Substitutions in a minibinder against Q9YDZ1

The target was the protein with UniProt accession Q9YDZ1, possibly a single domain of it: MVQGLPGEFEDYLYRVIASLYRYAERLVVVDYPSSPTRRSIDLIVSLPGSRVVLIKAIYDASLISKKEVEELSAVANSLGVSAVIIAERMGREDLLTGVVYDRYGVNMVNLETFENFVSGREEVYVTRYKDIYTVSISSEKLREKRLEKGLSLGHLAYMLKTSRKSIYEYERGVMSPSVEKAEKLVDILGEEILEPIDILTSPRKPVSKRDFDKPEEALVGEKLLELGFKVSHAKRTVVDLVAGRSGEEGVGSRIMIVVKRSREGRERMMSRIMKGVKMGSILSSSLYAVVNREEKSLIKDIDYTKTIVKDVREFINDVSRGRVEENEE

The starting binder had this sequence: SPEELREAIERFYEAIRIVLEAFELEEQGRLEEAMEKYREAVRILEEVLKELEKVLPRIDSEEERKAVERVIEFLREAIELWLEFVEELEKQLGE

Co-folded model of the target and the binder:
């Protein structure tokens, strides 16, 4: 038995890694910051079909704050990838297998549910929202099967012991039935009305306020926003900024940026760069290290084929080239 | 004081847009115009700094005082950085 929260987190993280190793095409551990309760991302996995997923893995999800989850969500949204929380409980309540939970707008499932989903062994149909378990149904197939059976809204409502309005709302997709109601619907209309939940969708979250730690970050971030990138500041992972922009072929480009901090020594900066390279490789993302001109000598021992070292002016010029070329007369 | 911080942030981003304009002028070889834009941005931040420094002694909350102090330090760093841009352009023009 490991004492304290850090040991418990490491044991669970290893369980998640060991489980996912069979299914992931690639897996990168993100171990920065070193404290598990302070970092927003623990794992990045590439699943078959080129699906990249950012994972927060924590045994008890009540121990993560809104700040960590909001950063996870924002980073995933900016990069155009999925995010999920893998946990076994929320406070005193164990997470049920086959149920999708919500934690600040991010899908949360237990490990068995995630395994069953990615392996193709089982689909997921049930969501827990507040105190209610609901079942995902296809509004279109519900209406189609009801009409095939010759049932009016009123007849079906009577059979379910619910209101005509509820059936109407199910068919319009604005309401999902409880588990009890869904079981009756399946008995009457067949399993075809069930709609699997894709737990790996991109989180939908408004971009948080521009809360940059350094003036260089603000210039970089605002320029990327001007160029049409989605941009997020990150405080709880390896990189300081992430940016993504859709292209005609899908995700057009991803940029990850490490900005040298005022009091950061060479060793810490180099460590973040090395970890950022690993993160970037699985995300197919360029990694920039932004330093001032006088500080470039602090990072001379890096692999320049994997990291682009620029000052702010040089960075801005690099990313602006496409915009300047697009404005040719 | 939260109102003063919000206004300071808004003015900072106004100045940021001016600096981004200066970068574009610099790319076009219009170095004197770029230098004037950098100086305009610095003046905006210097005005914001003066206002925040007047407010700082009147803040009772330690948490709020630390927040204002962080913004002051951030603005000083921005001014220093933008003046470095001006200095570099002055060297280019002197050649």
């Amino acid at each position: 038995m490991v004492q304290g929260l850090p040991g418990e987190f490491e044991d669970y993280l290893y369980r998640v890694i060991a489980s996912l190793y069979r299914y992931a095409e690639r897996l990168v551990v993100v171990d920065y910051p070193s404290s598990p309760t302070r970092r927003s991302i623990d794992l990045i996995v590439s699943l078959p079909g080129s699906r990249v997923v950012l994972i927060k893995a924590i045994y008890d999800a009540s121990l993560i704050s809104k700040k960590e989850v909001e950063e996870l969500s924002a980073v995933a949204n900016s990069l155009g990838v999925s995010a999920v929380i893998i946990a076994e409980r929320m406070g005193r309540e164990d997470l049920l297998t086959g149920v999708v939970y919500d934690r600040y707008g991010v899908n949360m499932v237990n490990l068995e549910t995630f395994e069953n989903f990615v392996s193709g062994r089982e689909e997921v149909y049930v969501t827990r929202y507040k105190d209610i378990y609901t079942v995902s149904i296809s509004s279109e197939k519900l209406r189609e099967k009801r009409l095939e059976k010759g049932l009016s809204l009123g007849h079906l409502a009577y059979m379910l012991k619910t209101s005509r309005k509820s059936i109407y709302e199910y068919e319009r997709g604005v309401m999902s039935p409880s588990v009890e109601k869904a079981e009756k619907l399946v008995d009457i209309l067949g399993e075809e009305i069930l709609e699997p939940i894709d737990i790996l969708t991109s989180p939908r979250k408004p971009v948080s306020k521009r809360d940059f730690d350094k003036p260089e970050e603000a210039l970089v971030g605002e320029k990327l926003l001007e160029l049409g990138f989605k941009v997020s500041h990150a405080k709880r992972t390896v990189v300081d900024l992430v940016a993504g922009r859709s292209g005609e072929e899908g995700v057009g480009s991803r940029i990850m940026i490490v900005v040298k901090r005022s009091r950061e020594g060479r060793e810490r900066m180099m460590s973040r760069i090395m970890k950022g390279v690993k993160m970037g490789s699985i995300l197919s993302s360029s990694l920039y290290a932004v330093v001032n001109r006088e500080e470039k000598s602090l990072i001379k021992d890096i692999d320049y084929t994997k990291t682009i070292v620029k000052d702010v002016r040089e960075f801005i010029n690099d990313v602006s080239r496409g915009r300047v070329e697009e404005n040719e007369e | 004081s939260p109102e003063e911080l919000r206004e300071a942030i808004e003015r900072f981003y106004e100045a940021i847009r001016i600096v981004l304009e200066a970068f574009e002028l610099e790319e076009q070889g219009r170095l004197e115009e770029a230098m004037e834009k950098y100086r305009e941005a610095v003046r905006i931040l210097e005005e914001v700094l003066k206002e925040l420094e007047k407010v700082l002694p009147r803040i009772d909350s330690e948490e709020e005082r630390k927040a204002v102090e962080r913004v002051i330090e951030f603005l000083r760093e921005a001014i220093e950085l933008w003046l470095e841009f001006v200095e570099e352009l002055e060297k280019q023009l002197g050649e």

All structures and effects on binding described here were predicted by computer, and none was measured.

Candidate 1. The binder substitutions E27Q+F74E+E77R scored far below the starting sequence, which remained the working design. On binder helix 3, F74 had lain against target D213, K214 and P215, whereas E74 reached only target F212. R77 lost the contact that E77 had made with target P215, and binder A78 and L81 also lost contacts nearby. Q27, on helix 1, settled against target N317. Replacing an aromatic ring with a carboxylate probably undermined the packing around P215, although the three effects were not separated.

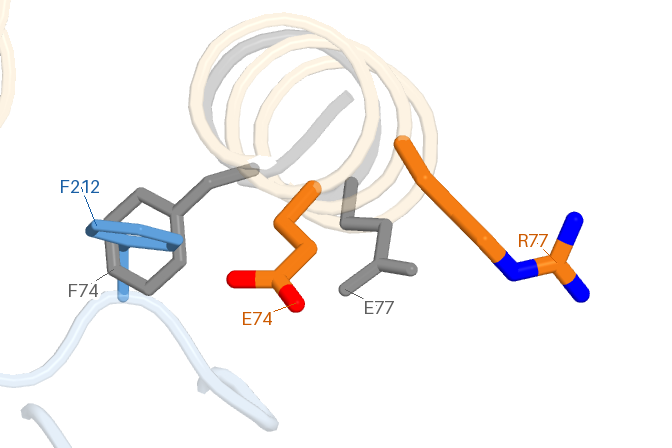
F74E and E77R near target F212, with the old binder laid onto the new pose, old side chains in gray, new ones in orange and the target in blue. The close-ups each come from a single predicted structure, whose polar contacts are dashed; a bond that most other predictions lack is treated as absent in the text.

Candidate 2. F12L+F23W+W82Y scored far below the working design. Binder F23, on helix 1, had rested among target L219, V312, R313 and I316; tryptophan kept the last three but lost L219. L12 gave up the phenylalanine's contact with target A218, while Y82 met target L219. The larger indole may have fitted this mostly nonpolar patch poorly, but it was never tested alone.

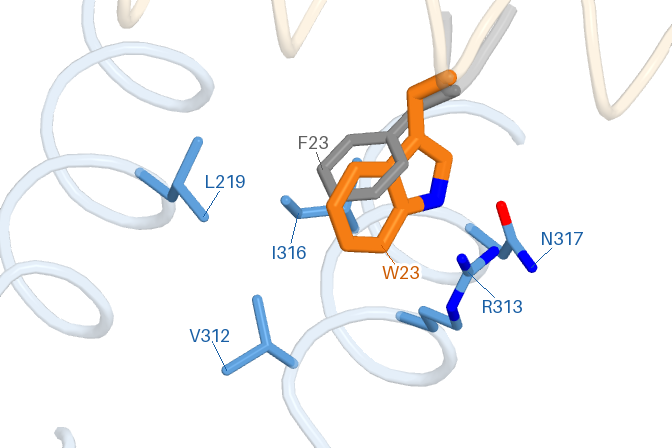
F23W with target L219, V312, R313, I316 and N317.

Candidate 3. With E24Y+W82Y, the binder scored about level with the working design, and the pair was not kept. Binder E24 had formed salt bridges with target K223 and R323 while lying near the like charge of target E226. Y24 had no lasting partner, so the loss of attraction may have been offset by relief from repulsion. Either ring at binder position 82 only grazed target L219.

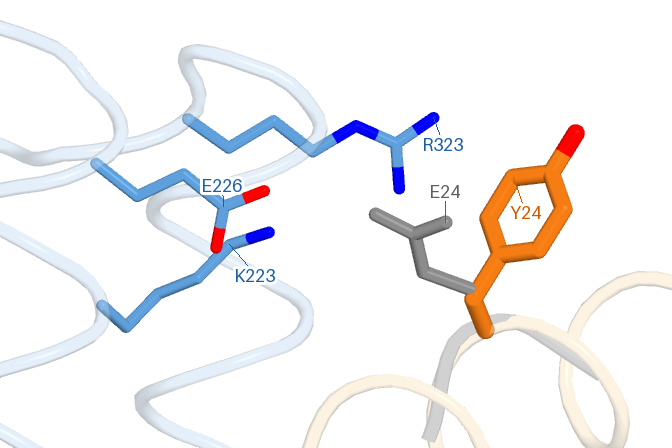
E24Y with target K223, E226 and R323.

Candidate 4. F12I+I44R+E77D+W82Y scored above the working design and replaced it. On helix 3, Y82 nestled against target L219, which tryptophan had only brushed, and the shorter D77 still reached target P215. I12 lost the contact with target A218, and position 44, on helix 2, stayed outside the interface. Binder L20 gained target L219 and I316, although binder Y13 lost a hydrogen bond and E24 a salt bridge. Better nonpolar packing around L219 was a plausible cause, but no single substitution could be credited.

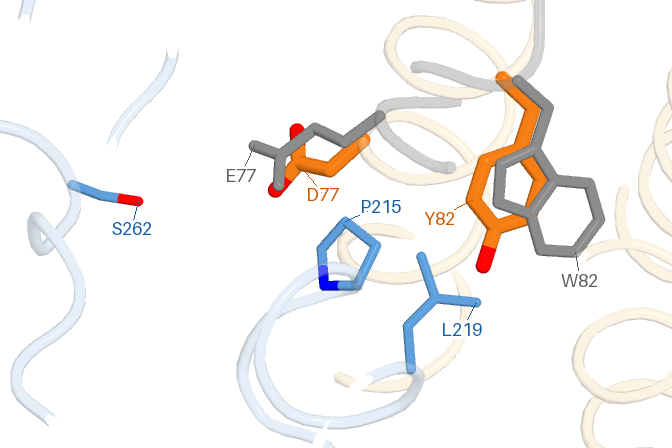
E77D and W82Y with target P215, L219 and S262.

Candidate 5. I16V+R44I+D77E+A78V scored slightly above the working design and was carried forward, restoring the original residues at 44 and 77. V16, one carbon smaller than isoleucine, retained target A218, L219 and E222. E77 and the bulkier V78 both stayed on target P215, while I44 had no target partner. Binder F85 gained target L219. Since the substituted residues kept their neighbors, the small gain may have reflected a subtle adjustment of fit.

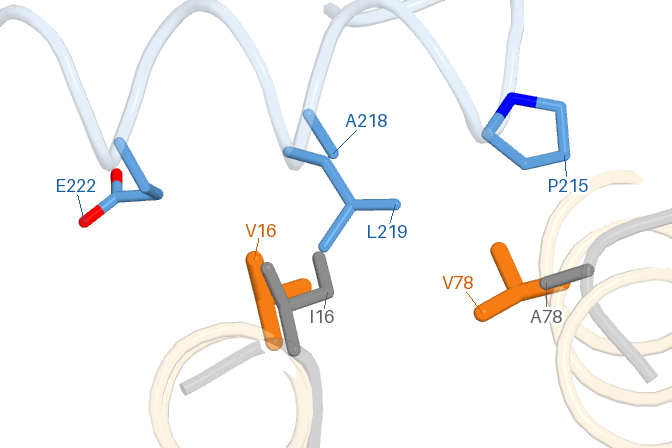
I16V and A78V with target P215, A218, L219 and E222.

Candidate 6. The pair V16I+K66E scored below the working design and was dropped. I16 touched target A218, L219 and E222 just as valine had, and binder position 66, on helix 3, made no stable contact with either charge. The contacts did not explain the decline.

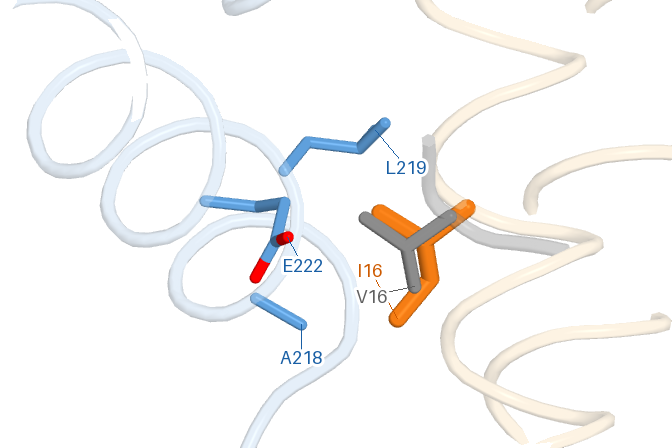
V16I with target A218, L219 and E222.

Candidate 7. R70E scored about the same as the working design and was not adopted. Neither arginine nor glutamate at this helix 3 position engaged the target consistently, which probably made the charge reversal tolerable. The salt bridge from binder E88 to target R293 disappeared without an evident net cost.

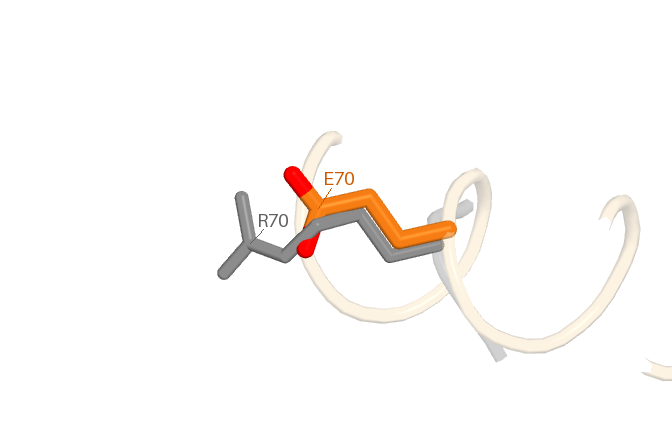
R70E on the binder, with no target residue near enough to draw.

Candidate 8. Y13W+E14R+K66E scored on a par with the working design, which was retained. On helix 1, Y13 had hydrogen-bonded to the backbone of target R210 and lain against R210, F212 and E222. Tryptophan lost that bond but spread onto target D211 and A218 as well, perhaps trading a polar anchor for broader packing. Binder positions 14 and 66 remained clear of the target.

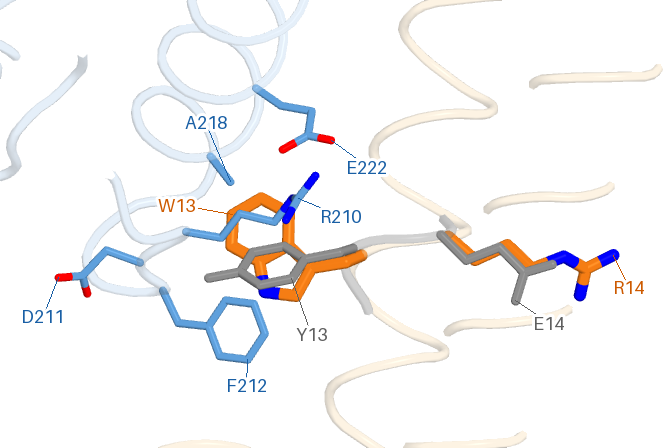
Y13W and E14R with target R210, D211, F212, A218 and E222.

Candidate 9. L25R+K66E+V78A+L93R scored slightly above the working design and took its place. Only position 78 touched the target, and alanine met target P215 as valine had. Binder F74 gained target A218 and lost D213, while binder F23 and Y82 lost target L219. The charged residues at 25, 66 and 93 found no partners across the interface, so the contacts left the gain unexplained.

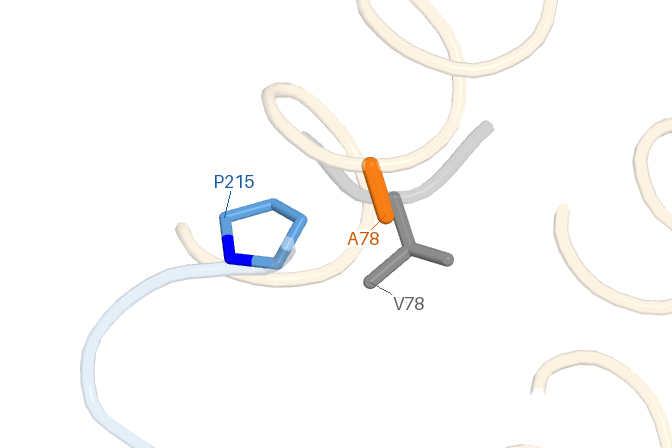
V78A beside target P215.

Candidate 10. On its own, V16I scored roughly level with the working design and was set aside. Isoleucine kept target L219 and E222 but lost valine's contact with A218. The extra carbon thus offered no advantage, yet was not always harmful. Its effect may have depended on its surroundings, since candidate 6 had valine at binder position 78 and this one had alanine.

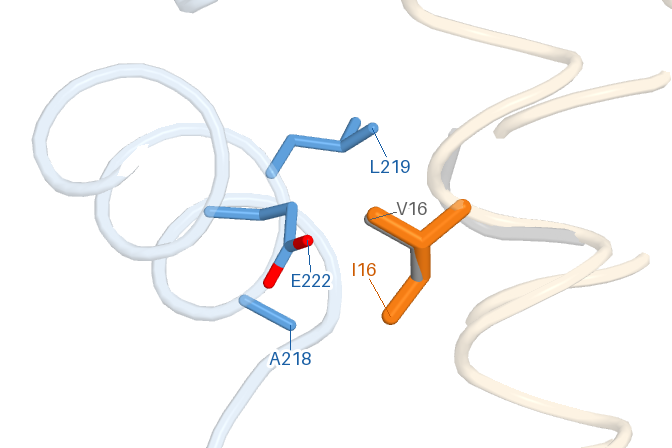
V16I beside target A218, L219 and E222.

Candidate 11. A67Y scored about even with the working design, which stayed unchanged. Alanine at this helix 3 site had not reached the target, whereas tyrosine leaned on target K209 and hydrogen-bonded to the backbone of R210. Binder F23 regained target L219 as F85 lost it. New contacts at the edge of the site did not, in this case, mean stronger predicted binding.

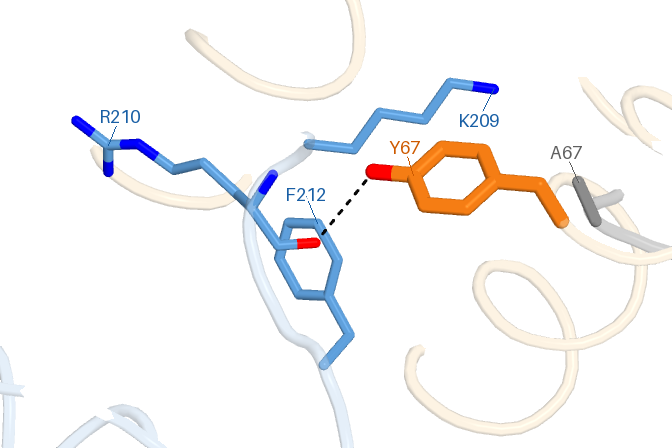
A67Y with target K209, R210 and F212.

Candidate 12. With F74Y, the binder scored much like the working design, so phenylalanine stayed. Tyrosine preserved the ring's contacts with target F212, K214 and P215 but lost A218. Binder E73 and E77 gained polar links to target R263 and S262, respectively, while binder E88 lost its salt bridge to target R313. The shared aromatic ring appeared to matter more than the added hydroxyl.

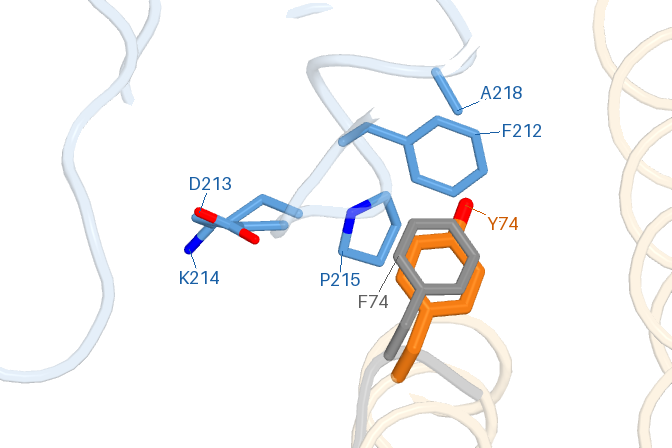
F74Y with target F212, D213, K214, P215 and A218.

Candidate 13. E21R+A67Y scored slightly above the working design, and both substitutions were kept. On helix 1, E21 had lacked a regular partner, whereas R21 formed a salt bridge with target E226 despite the nearby positive charge of target K223. Y67 made no lasting contact this time. Binder F23 recovered target L219, and binder F74 recovered target D213. Because A67Y alone had been neutral in the same background, the gain probably came from arginine, alone or together with the tyrosine.

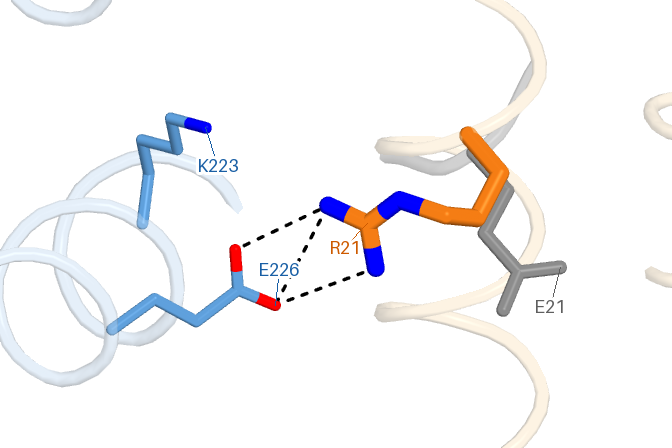
E21R with target K223 and E226.

Candidate 14. A78Y scored below the working design and was discarded. Alanine had touched only target P215. Tyrosine extended across target F212, D213, K214, P215 and A218, hydrogen-bonding to the backbone of D213 and K214. However, binder Y13 lost its bond to target R210 and its contact with F212, bonding to D213 instead, and binder F23 lost target R313. The large ring seemed to win its own contacts by disturbing those of helix 1.

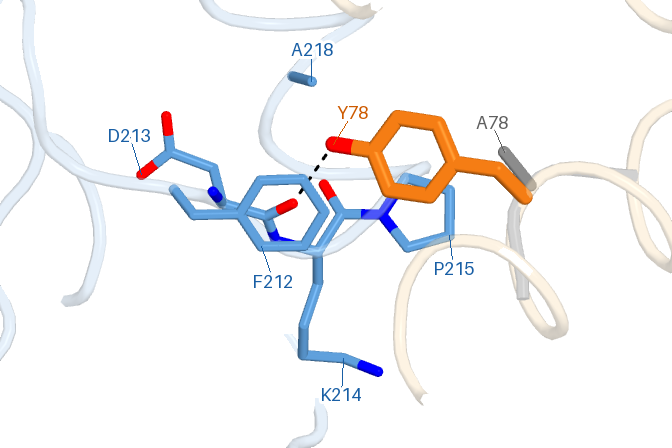
A78Y with target F212, D213, K214, P215 and A218.

Candidate 15. V16I+L20I+R93L scored below the working design and was not kept. On helix 1, L20 had spanned target L219, E222, K223 and I316, but isoleucine held only the two charged residues. Binder F85 also lost target L219 and V312. Position 16 kept its partners, and position 93 still had none. Branching closer to the backbone may have kept I20 from the nonpolar patch, although the other substitutions could have contributed.

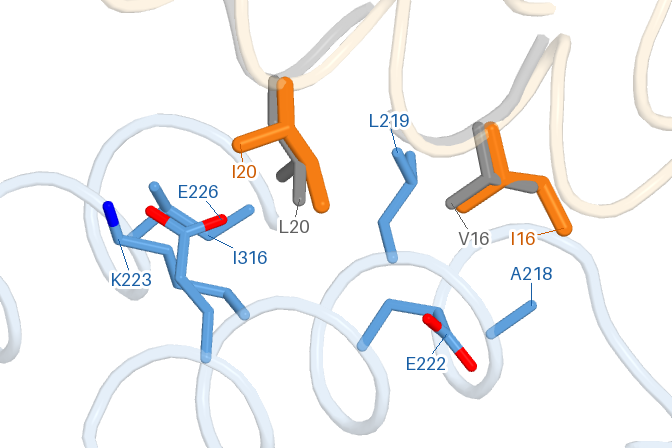
L20I and V16I with target A218, L219, E222, K223, E226 and I316.

The best design was candidate 13, which scored far above the start and differed from it by F12I+I16V+E21R+L25R+K66E+A67Y+W82Y+L93R. Its sequence was: SPEELREAIERIYEAVRIVLRAFEREEQGRLEEAMEKYREAVRILEEVLKELEKVLPRIDSEEEREYVERVIEFLREAIELYLEFVEELEKQRGE

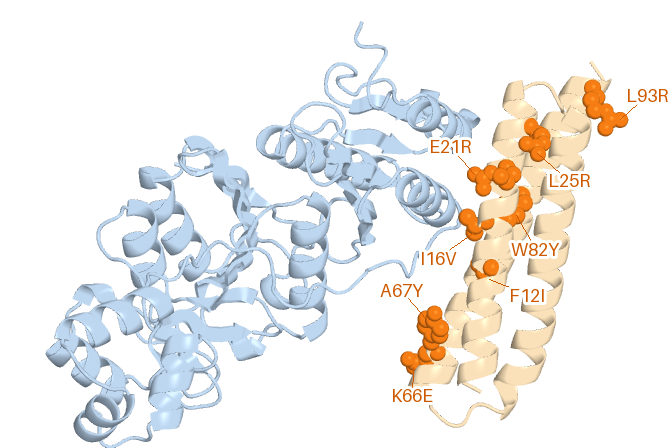
The final complex, with the target in pale blue, the binder in pale orange and side chains that differ from the start as orange spheres.

Overall, the predictions favored a nonpolar face built from binder helices 1 and 3. In the confidently modelled final interface, binder V16, V19, L20, F23 and F85 gathered around target L219, some extending to V312 or I316, while binder F74, E77, A78 and L81 covered target P215. The favored designs had valine at 16, leucine at 20, phenylalanine at 23, an aromatic ring at 74 and a small residue at 78. Polar links completed the site: binder Y13 bonded to the backbone of target R210, binder R17 and R21 paired with target E222 and E226, and binder E24, E26, E27 and E88 met the target's basic K223, R313, R321 and R293.

The predictions argued against a bulky ring at binder position 78 and, less certainly because these came in combinations, against glutamate at 74, arginine at 77, tryptophan at 23 and isoleucine at 20. They favored preserving the fit around target P215 and L219 and matching nearby charges over enlarging side chains merely to touch more of the target.